User: A tyrosine on one of the target's helices is the landmark of this site. The target is a YukD family type VII secretion protein from Bacillota, and the binder is a nanobody.

Target: MDERVLVEVYVPAAGKYLEILLPVQAQLRSLHIYVAQLLEQTWGLKENSLADCCWYLEQQDILPNFQLTVQEAGIRNGERIVLL

Starting nanobody: QVQLVESGGGLVQPGGSLRLSCAASGFTISDASMGWYRQAPGKQRELVARFDYDGGIYYADSVKGRFTISGDNAKNTVYLQMNSLKPEDTAVYYCNAERRINPNVPVAVSYWGQGTQVTVSS

The two are predicted to dock like this:
Amino acid sequence: MDERVLVEVYVPAAGKYLEILLPVQAQLRSLHIYVAQLLEQTWGLKENSLADCCWYLEQQDILPNFQLTVQEAGIRNGERIVLL
Amino acid sequence: QVQLVESGGGLVQPGGSLRLSCAASGFTISDASMGWYRQAPGKQRELVARFDYDGGIYYADSVKGRFTISGDNAKNTVYLQMNSLKPEDTAVYYCNAERRINPNVPVAVSYWGQGTQVTVSS
Repeated sequence: MDERVLVEVYVPAAGKYLEILLPVQAQLRSLHIYVAQLLEQTWGLKENSLADCCWYLEQQDILPNFQLTVQEAGIRNGERIVLL
Repeated sequence: QVQLVESGGGLVQPGGSLRLSCAASGFTISDASMGWYRQAPGKQRELVARFDYDGGIYYADSVKGRFTISGDNAKNTVYLQMNSLKPEDTAVYYCNAERRINPNVPVAVSYWGQGTQVTVSS
């Protein structure tokens, strides 16, 4: 089984968050597509409304390079990710 | 709105039995991977038992043969039957659901209940 991390993904525009499991070897660019779709479907948001958001790693106070993997970006269990 | 509500915890003597229930709302349990975790004071949360939605079942070695996970789709509820309880089983027990957008995508939302206390003590 691929190693995964449990993160909080918060969307200020929706005022909501979900806890999401991310595989550590996947690139943030690829994961964003799925994370956005998951949030849109779960909350009944307009399709692609989150497609252009970036990730803010609140605890690290950075906007990571989307070419990095979860592991390379230093995202660990308990990371809070804000979609801006 | 997704909710998971655990019940059935309590105080029991060693060798006793309890059945925990996890009532789910906001989704259908057959569409998710349902599981039970536990956390004793000062310890990390650990997986106890889990359904995969493909029908696989996992048990932690420490509970194998004593605990049984089951589900009732009509009631949208998952159970943990705990037999031959030991003081080491004392913990808060949490229900967990993982939901994927499709089976081929390794991203899932994770939902947790608030937990139910199980205490095994003389």

How do they meet?

Reply: The binder's CDR3 loop lies against the target's helical Y34 and L38, and pairs backbones with its strand at E19 and L21. Numbering is sequential along each chain, so positions discussed below 50 are the target's and the rest are the binder's. All structures and binding effects here are computed, not measured. Each step is compared with the template, the best design so far.

User: After N102->F, V105->I and V107->M, does the nanobody bind more or less avidly?

Reply: More avidly, by prediction. N102 has no steady contact, whereas phenylalanine rests on the target's Y34 and L38. I105 adds P23, M107 adds I20, and N104 gains a hydrogen bond to Y34. Fuller coverage of this hydrophobic patch probably helps, though no single change can take credit. This becomes the template.

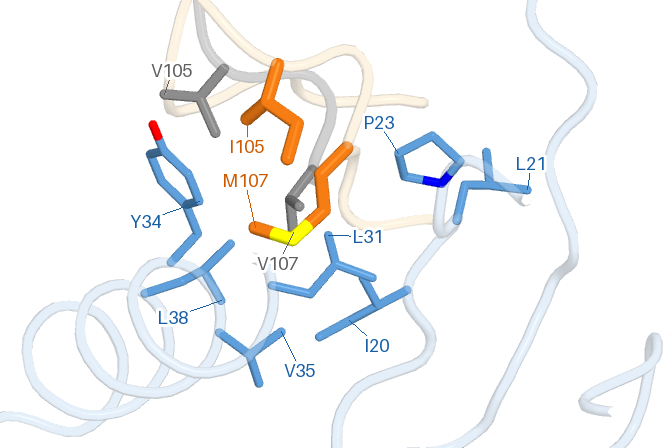
V107->M and V105->I near target I20, P23 and Y34, with old side chains gray, new ones orange and target residues blue. Each close-up shows one of several predicted models, with close polar atoms joined by dashes; only those that persist from model to model count as bonds in the text.

User: True or false: R99->V, P106->A and S110->N change binding very little.

Reply: False; predicted binding improves. Position 99 makes no steady contact either way, and 106 shifts from the target's P23 to D2. N110 keeps serine's backbone pairing with E19, adds another hydrogen bond to it and touches L6, plausibly explaining the gain. All three enter the template.

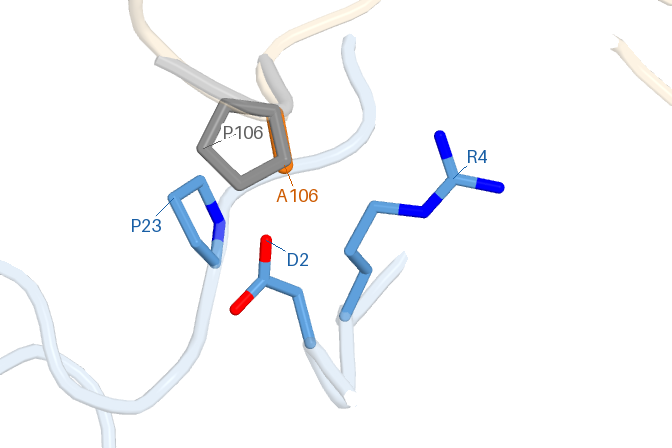
P106->A near target D2, R4 and P23.

User: Would V109->A, N110->K and Y111->D strengthen the grip?

Reply: No, the modelled grip is far weaker, with no reliable placement of the binder. Shrinking V109 may remove support on the target's L18 and L38, but there are no trustworthy new contacts to check.

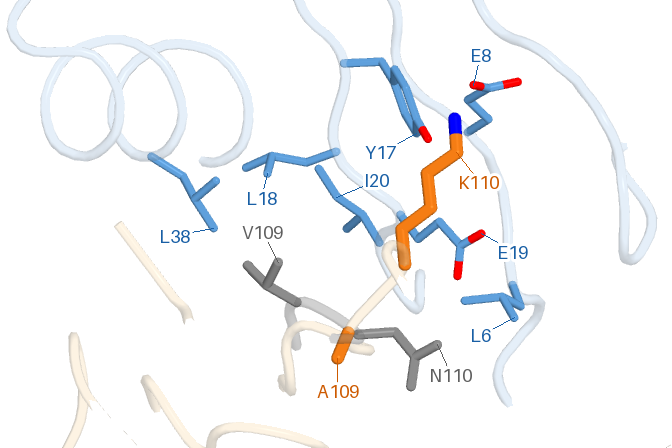
N110->K and V109->A, overlaid on the template's pose, near target L18, E19 and L38.

User: Rate A106->P, V109->P and N110->A as positive, negative or null for affinity.

Reply: Strongly negative, in the prediction. P109 still touches the target's L18 and L38, but A110 loses the extra bond to E19, P106 moves from D2 to Y34, and N104 leaves Y34. Two prolines may constrain the loop awkwardly.

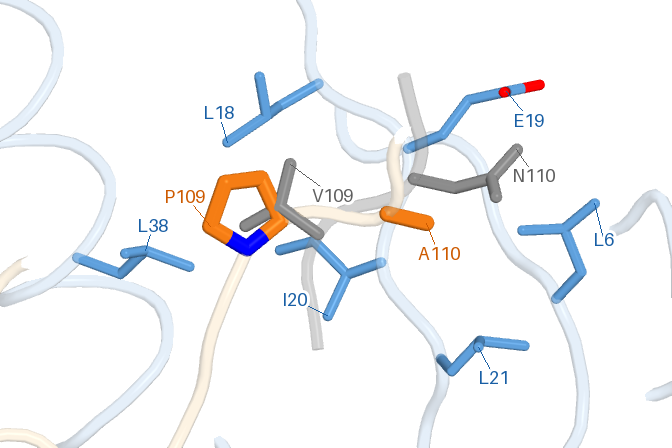
V109->P and N110->A near target L18, E19 and L38.

User: Is binding more or less avid with N110->Y and Y111->R?

Reply: Less avid, as computed. Tyrosine adds packing on the target's L21 but gives up asparagine's extra bond to E19. Position 111 only grazes L18 either way, and the binder's R100 nears the target's R4, a possible repulsion.

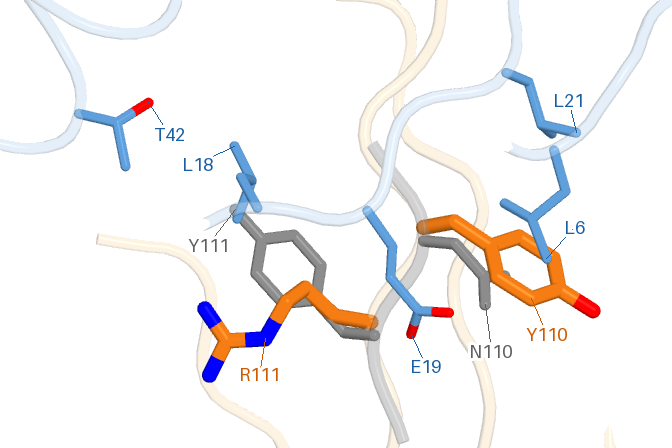
N110->Y and Y111->R near target L18, E19 and L21.

User: True or false: A106->S, A108->L and N110->Y make little difference.

Reply: False; predicted binding deteriorates. S106 gains a backbone hydrogen bond to the target's R4, and L108 presses against that arginine, perhaps crowding out the binder's E98, whose salt bridge to it disappears. Y110 again lacks the extra E19 bond.

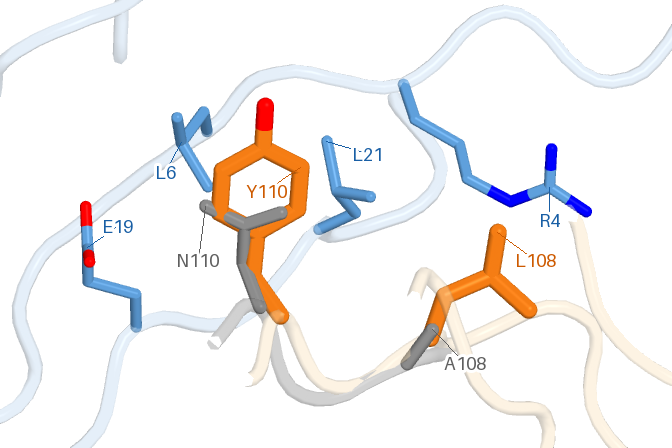
N110->Y and A108->L near target R4, E19 and L21.

User: Would F102->W, A106->P and A108->G tighten the hold?

Reply: No, it is predicted to loosen greatly. Tryptophan still covers the target's Y34 and L38, and P106 trades D2 for P23. Glycine keeps the backbone bond to L21 but loses alanine's packing there, while N104 leaves Y34. A larger ring and a more flexible backbone may unsettle the loop.

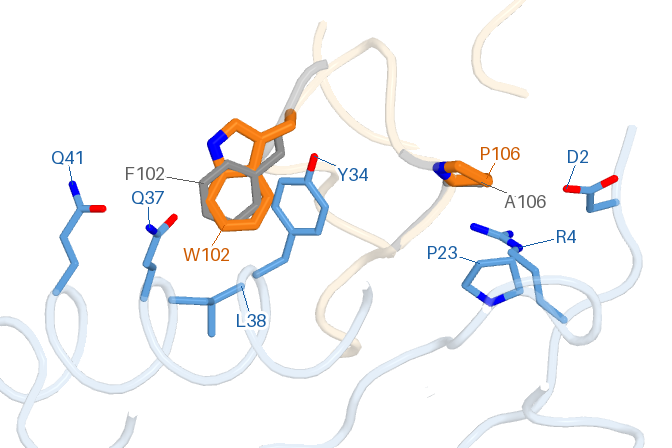
F102->W and A106->P near target P23, Y34 and L38.

User: How do F102->A and A108->P rate for affinity?

Reply: Strongly negative by prediction, and no dependable complex emerges. Alanine removes the ring lying on the target's Y34 and L38, and proline lacks the backbone NH that pairing with L21 may need.

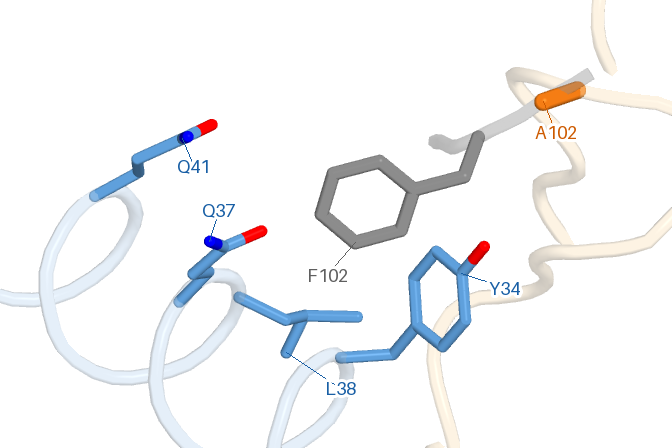
F102->A, overlaid on the template's pose, near target Y34 and L38.

User: After I101->Y, A108->P and N110->T, is binding more or less avid?

Reply: Far less avid, the prediction suggests, with the binder's position again uncertain. Proline at 108 is the shared suspect, though the changes also replace side chains that meet the target's L38 and E19.

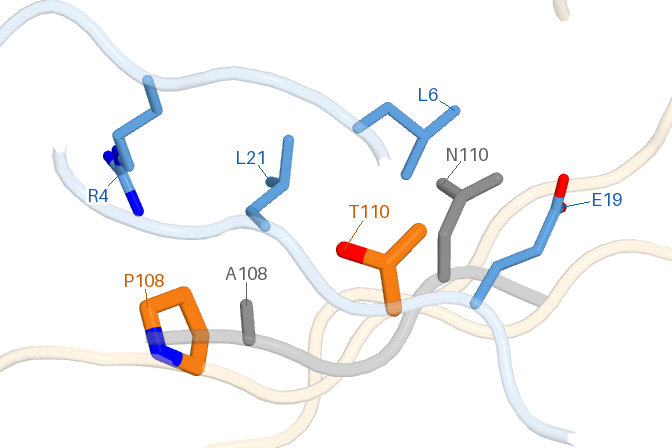
N110->T and A108->P near target E19 and L21.

User: True or false: Y53->E and I101->F leave binding much the same.

Reply: False; computed binding improves. In CDR2, Y53 only brushes the target's R4, and glutamate makes no steady contact. F101 sits on L38 as isoleucine does, perhaps covering it better. A106 gains a backbone bond to R4 and takes over P23 from I105. The contacts don't single out a cause. Both changes join the template.

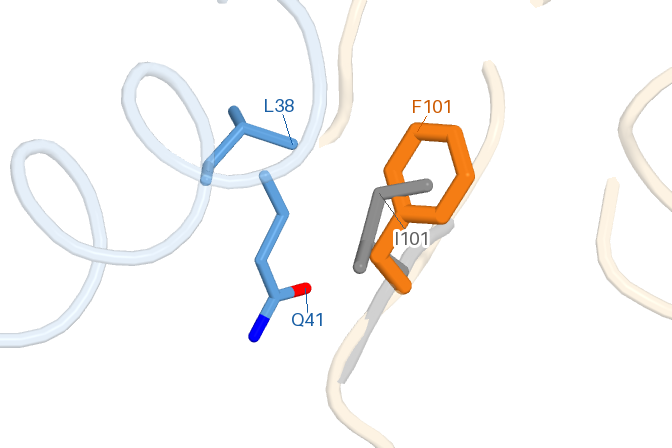
I101->F near target L38 and Q41.

User: Would F102->N and N110->S strengthen the grip?

Reply: No, restoring these starting residues weakens the predicted grip. N102 touches the target's Y34 but not L38, and N104 loses Y34. Serine keeps the backbone pairing but gives up L6 and the extra E19 bond, possibly because it is too short.

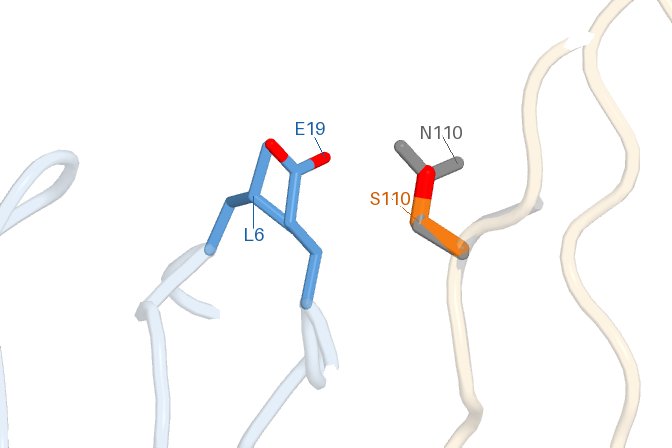
N110->S near target L6 and E19.

User: Rate E98->W and N110->Y for affinity.

Reply: Strongly negative, as modelled. Tryptophan keeps contact with the target's L21 but cannot form glutamate's salt bridge with R4, and Y110 forfeits the extra E19 bond. Nonpolar bulk seems a poor substitute beside these charged residues.

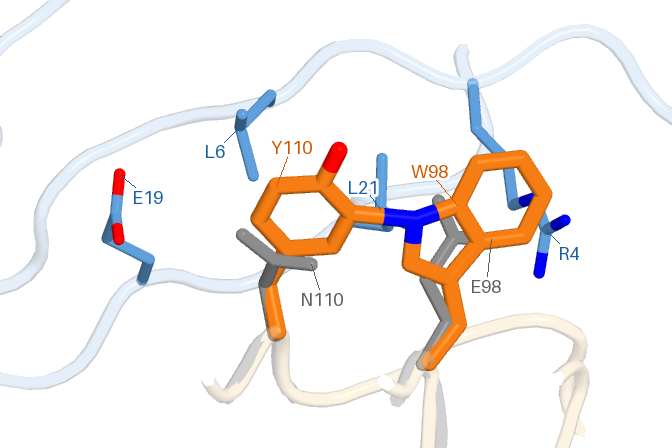
N110->Y and E98->W near target R4, E19 and L21.

User: Do I105->V and M107->Y make binding more or less avid?

Reply: Far less avid, by prediction. The shorter valine loses the target's L31. Tyrosine reaches L31 but loses V35, while V109 leaves L38 and A106 loses its R4 bond. A rigid ring with a hydroxyl may fit this hydrophobic hollow less well than flexible methionine.

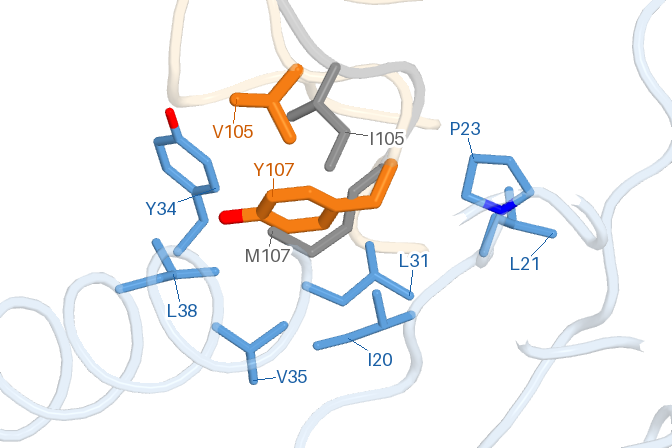
M107->Y and I105->V near target L31, Y34 and V35.

User: True or false: F101->L, F102->H and A108->K hardly alter binding.

Reply: False; predicted binding deteriorates sharply. L101 scarcely reaches the target's L38, H102 loses it, and N104 leaves Y34. K108 and R100 bring positive charge near the target's R4, probably unfavorably, and E98's salt bridge is lost, despite a new bond from W112 to E19.

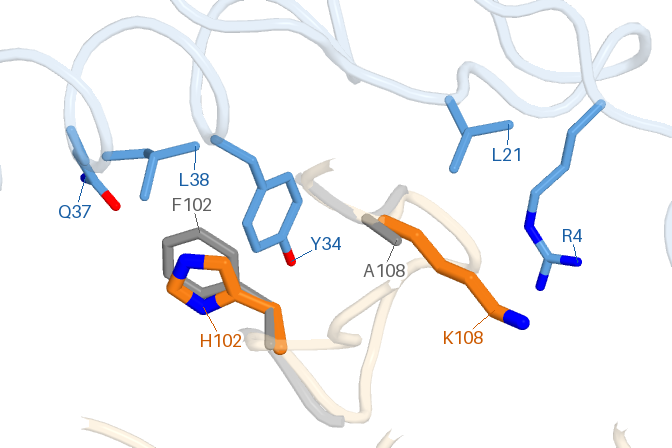
A108->K and F102->H near target R4, Y34 and L38.

User: Would F102->L, I105->V and N110->T firm up the grip?

Reply: No, the computed grip is much weaker. L102 loses the target's L38 and V105 loses L31. T110's extra bond goes to E19's backbone instead. F101 gains Y34 and Q37, but N104 lets go of Y34, suggesting that the smaller side chains let the loop shift.

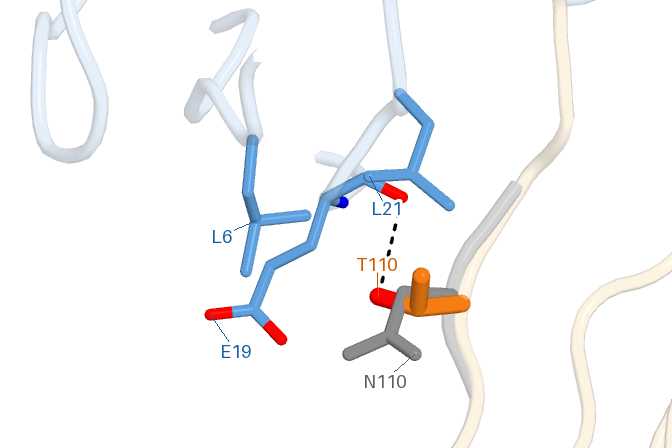
N110->T near target L6, E19 and L21.

User: Are E53->W and N110->H positive, negative or null for affinity?

Reply: Strongly negative, in the model. Neither residue at 53 makes steady contact. Histidine keeps the backbone pairing and adds the target's L21, but loses asparagine's packing and extra bond on E19. That is the likelier cause, even though W112 gains a bond to E19.

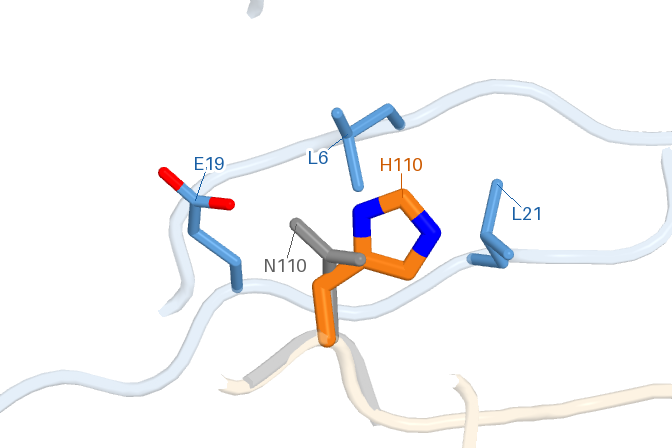
N110->H near target L6, E19 and L21.

User: After M107->F and Y111->T, is binding more or less avid?

Reply: Less avid, the prediction says. Phenylalanine keeps all of methionine's partners and adds the target's L31, yet A106 loses its bond to R4 and T111 gives up a faint touch on L18. These contacts don't clearly explain the decline, though the ring may nudge the loop.

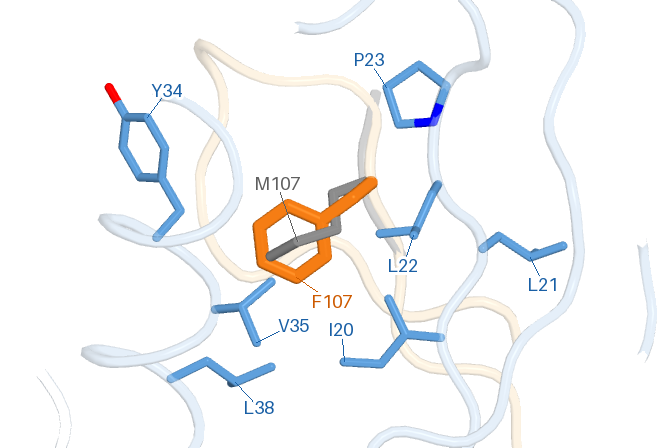
M107->F near target I20, L22, Y34 and V35.

User: Which design is best overall?

Reply: The template formed by Y53->E and I101->F, which carries the changes of the first two steps. Its predicted binding is far better than the start's, with a confidently modelled interface.

Final nanobody: QVQLVESGGGLVQPGGSLRLSCAASGFTISDASMGWYRQAPGKQRELVARFDEDGGIYYADSVKGRFTISGDNAKNTVYLQMNSLKPEDTAVYYCNAEVRFFPNIAMAVNYWGQGTQVTVSS

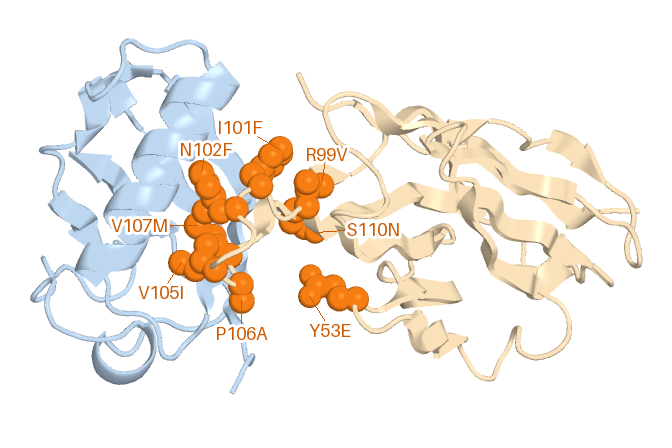
The whole final complex, with the target pale blue, the binder pale orange and side chains that differ from the start as orange spheres.

User: What does this target want from a binder?

Reply: The predictions favor hydrophobic CDR3 side chains over the target's helix: phenylalanines at 101 and 102 on L38, with 102 also on Y34, isoleucine at 105 on L31 and Y34, flexible methionine at 107 between helix and strand, and valine at 109 on L18 and L38. N104 adds a hydrogen bond to Y34.

Along the target's strand, they favor backbone pairing from 108 and 110, small alanines at 106 and 108, asparagine at 110 for E19, and glutamate at 98 for R4.

They disfavor prolines at 106, 108 or 109, bulk or positive charge beside the target's R4, rings at 107 or 110, and shrinking 102 or 105. Because the changes come in groups, each single-position preference remains an inference.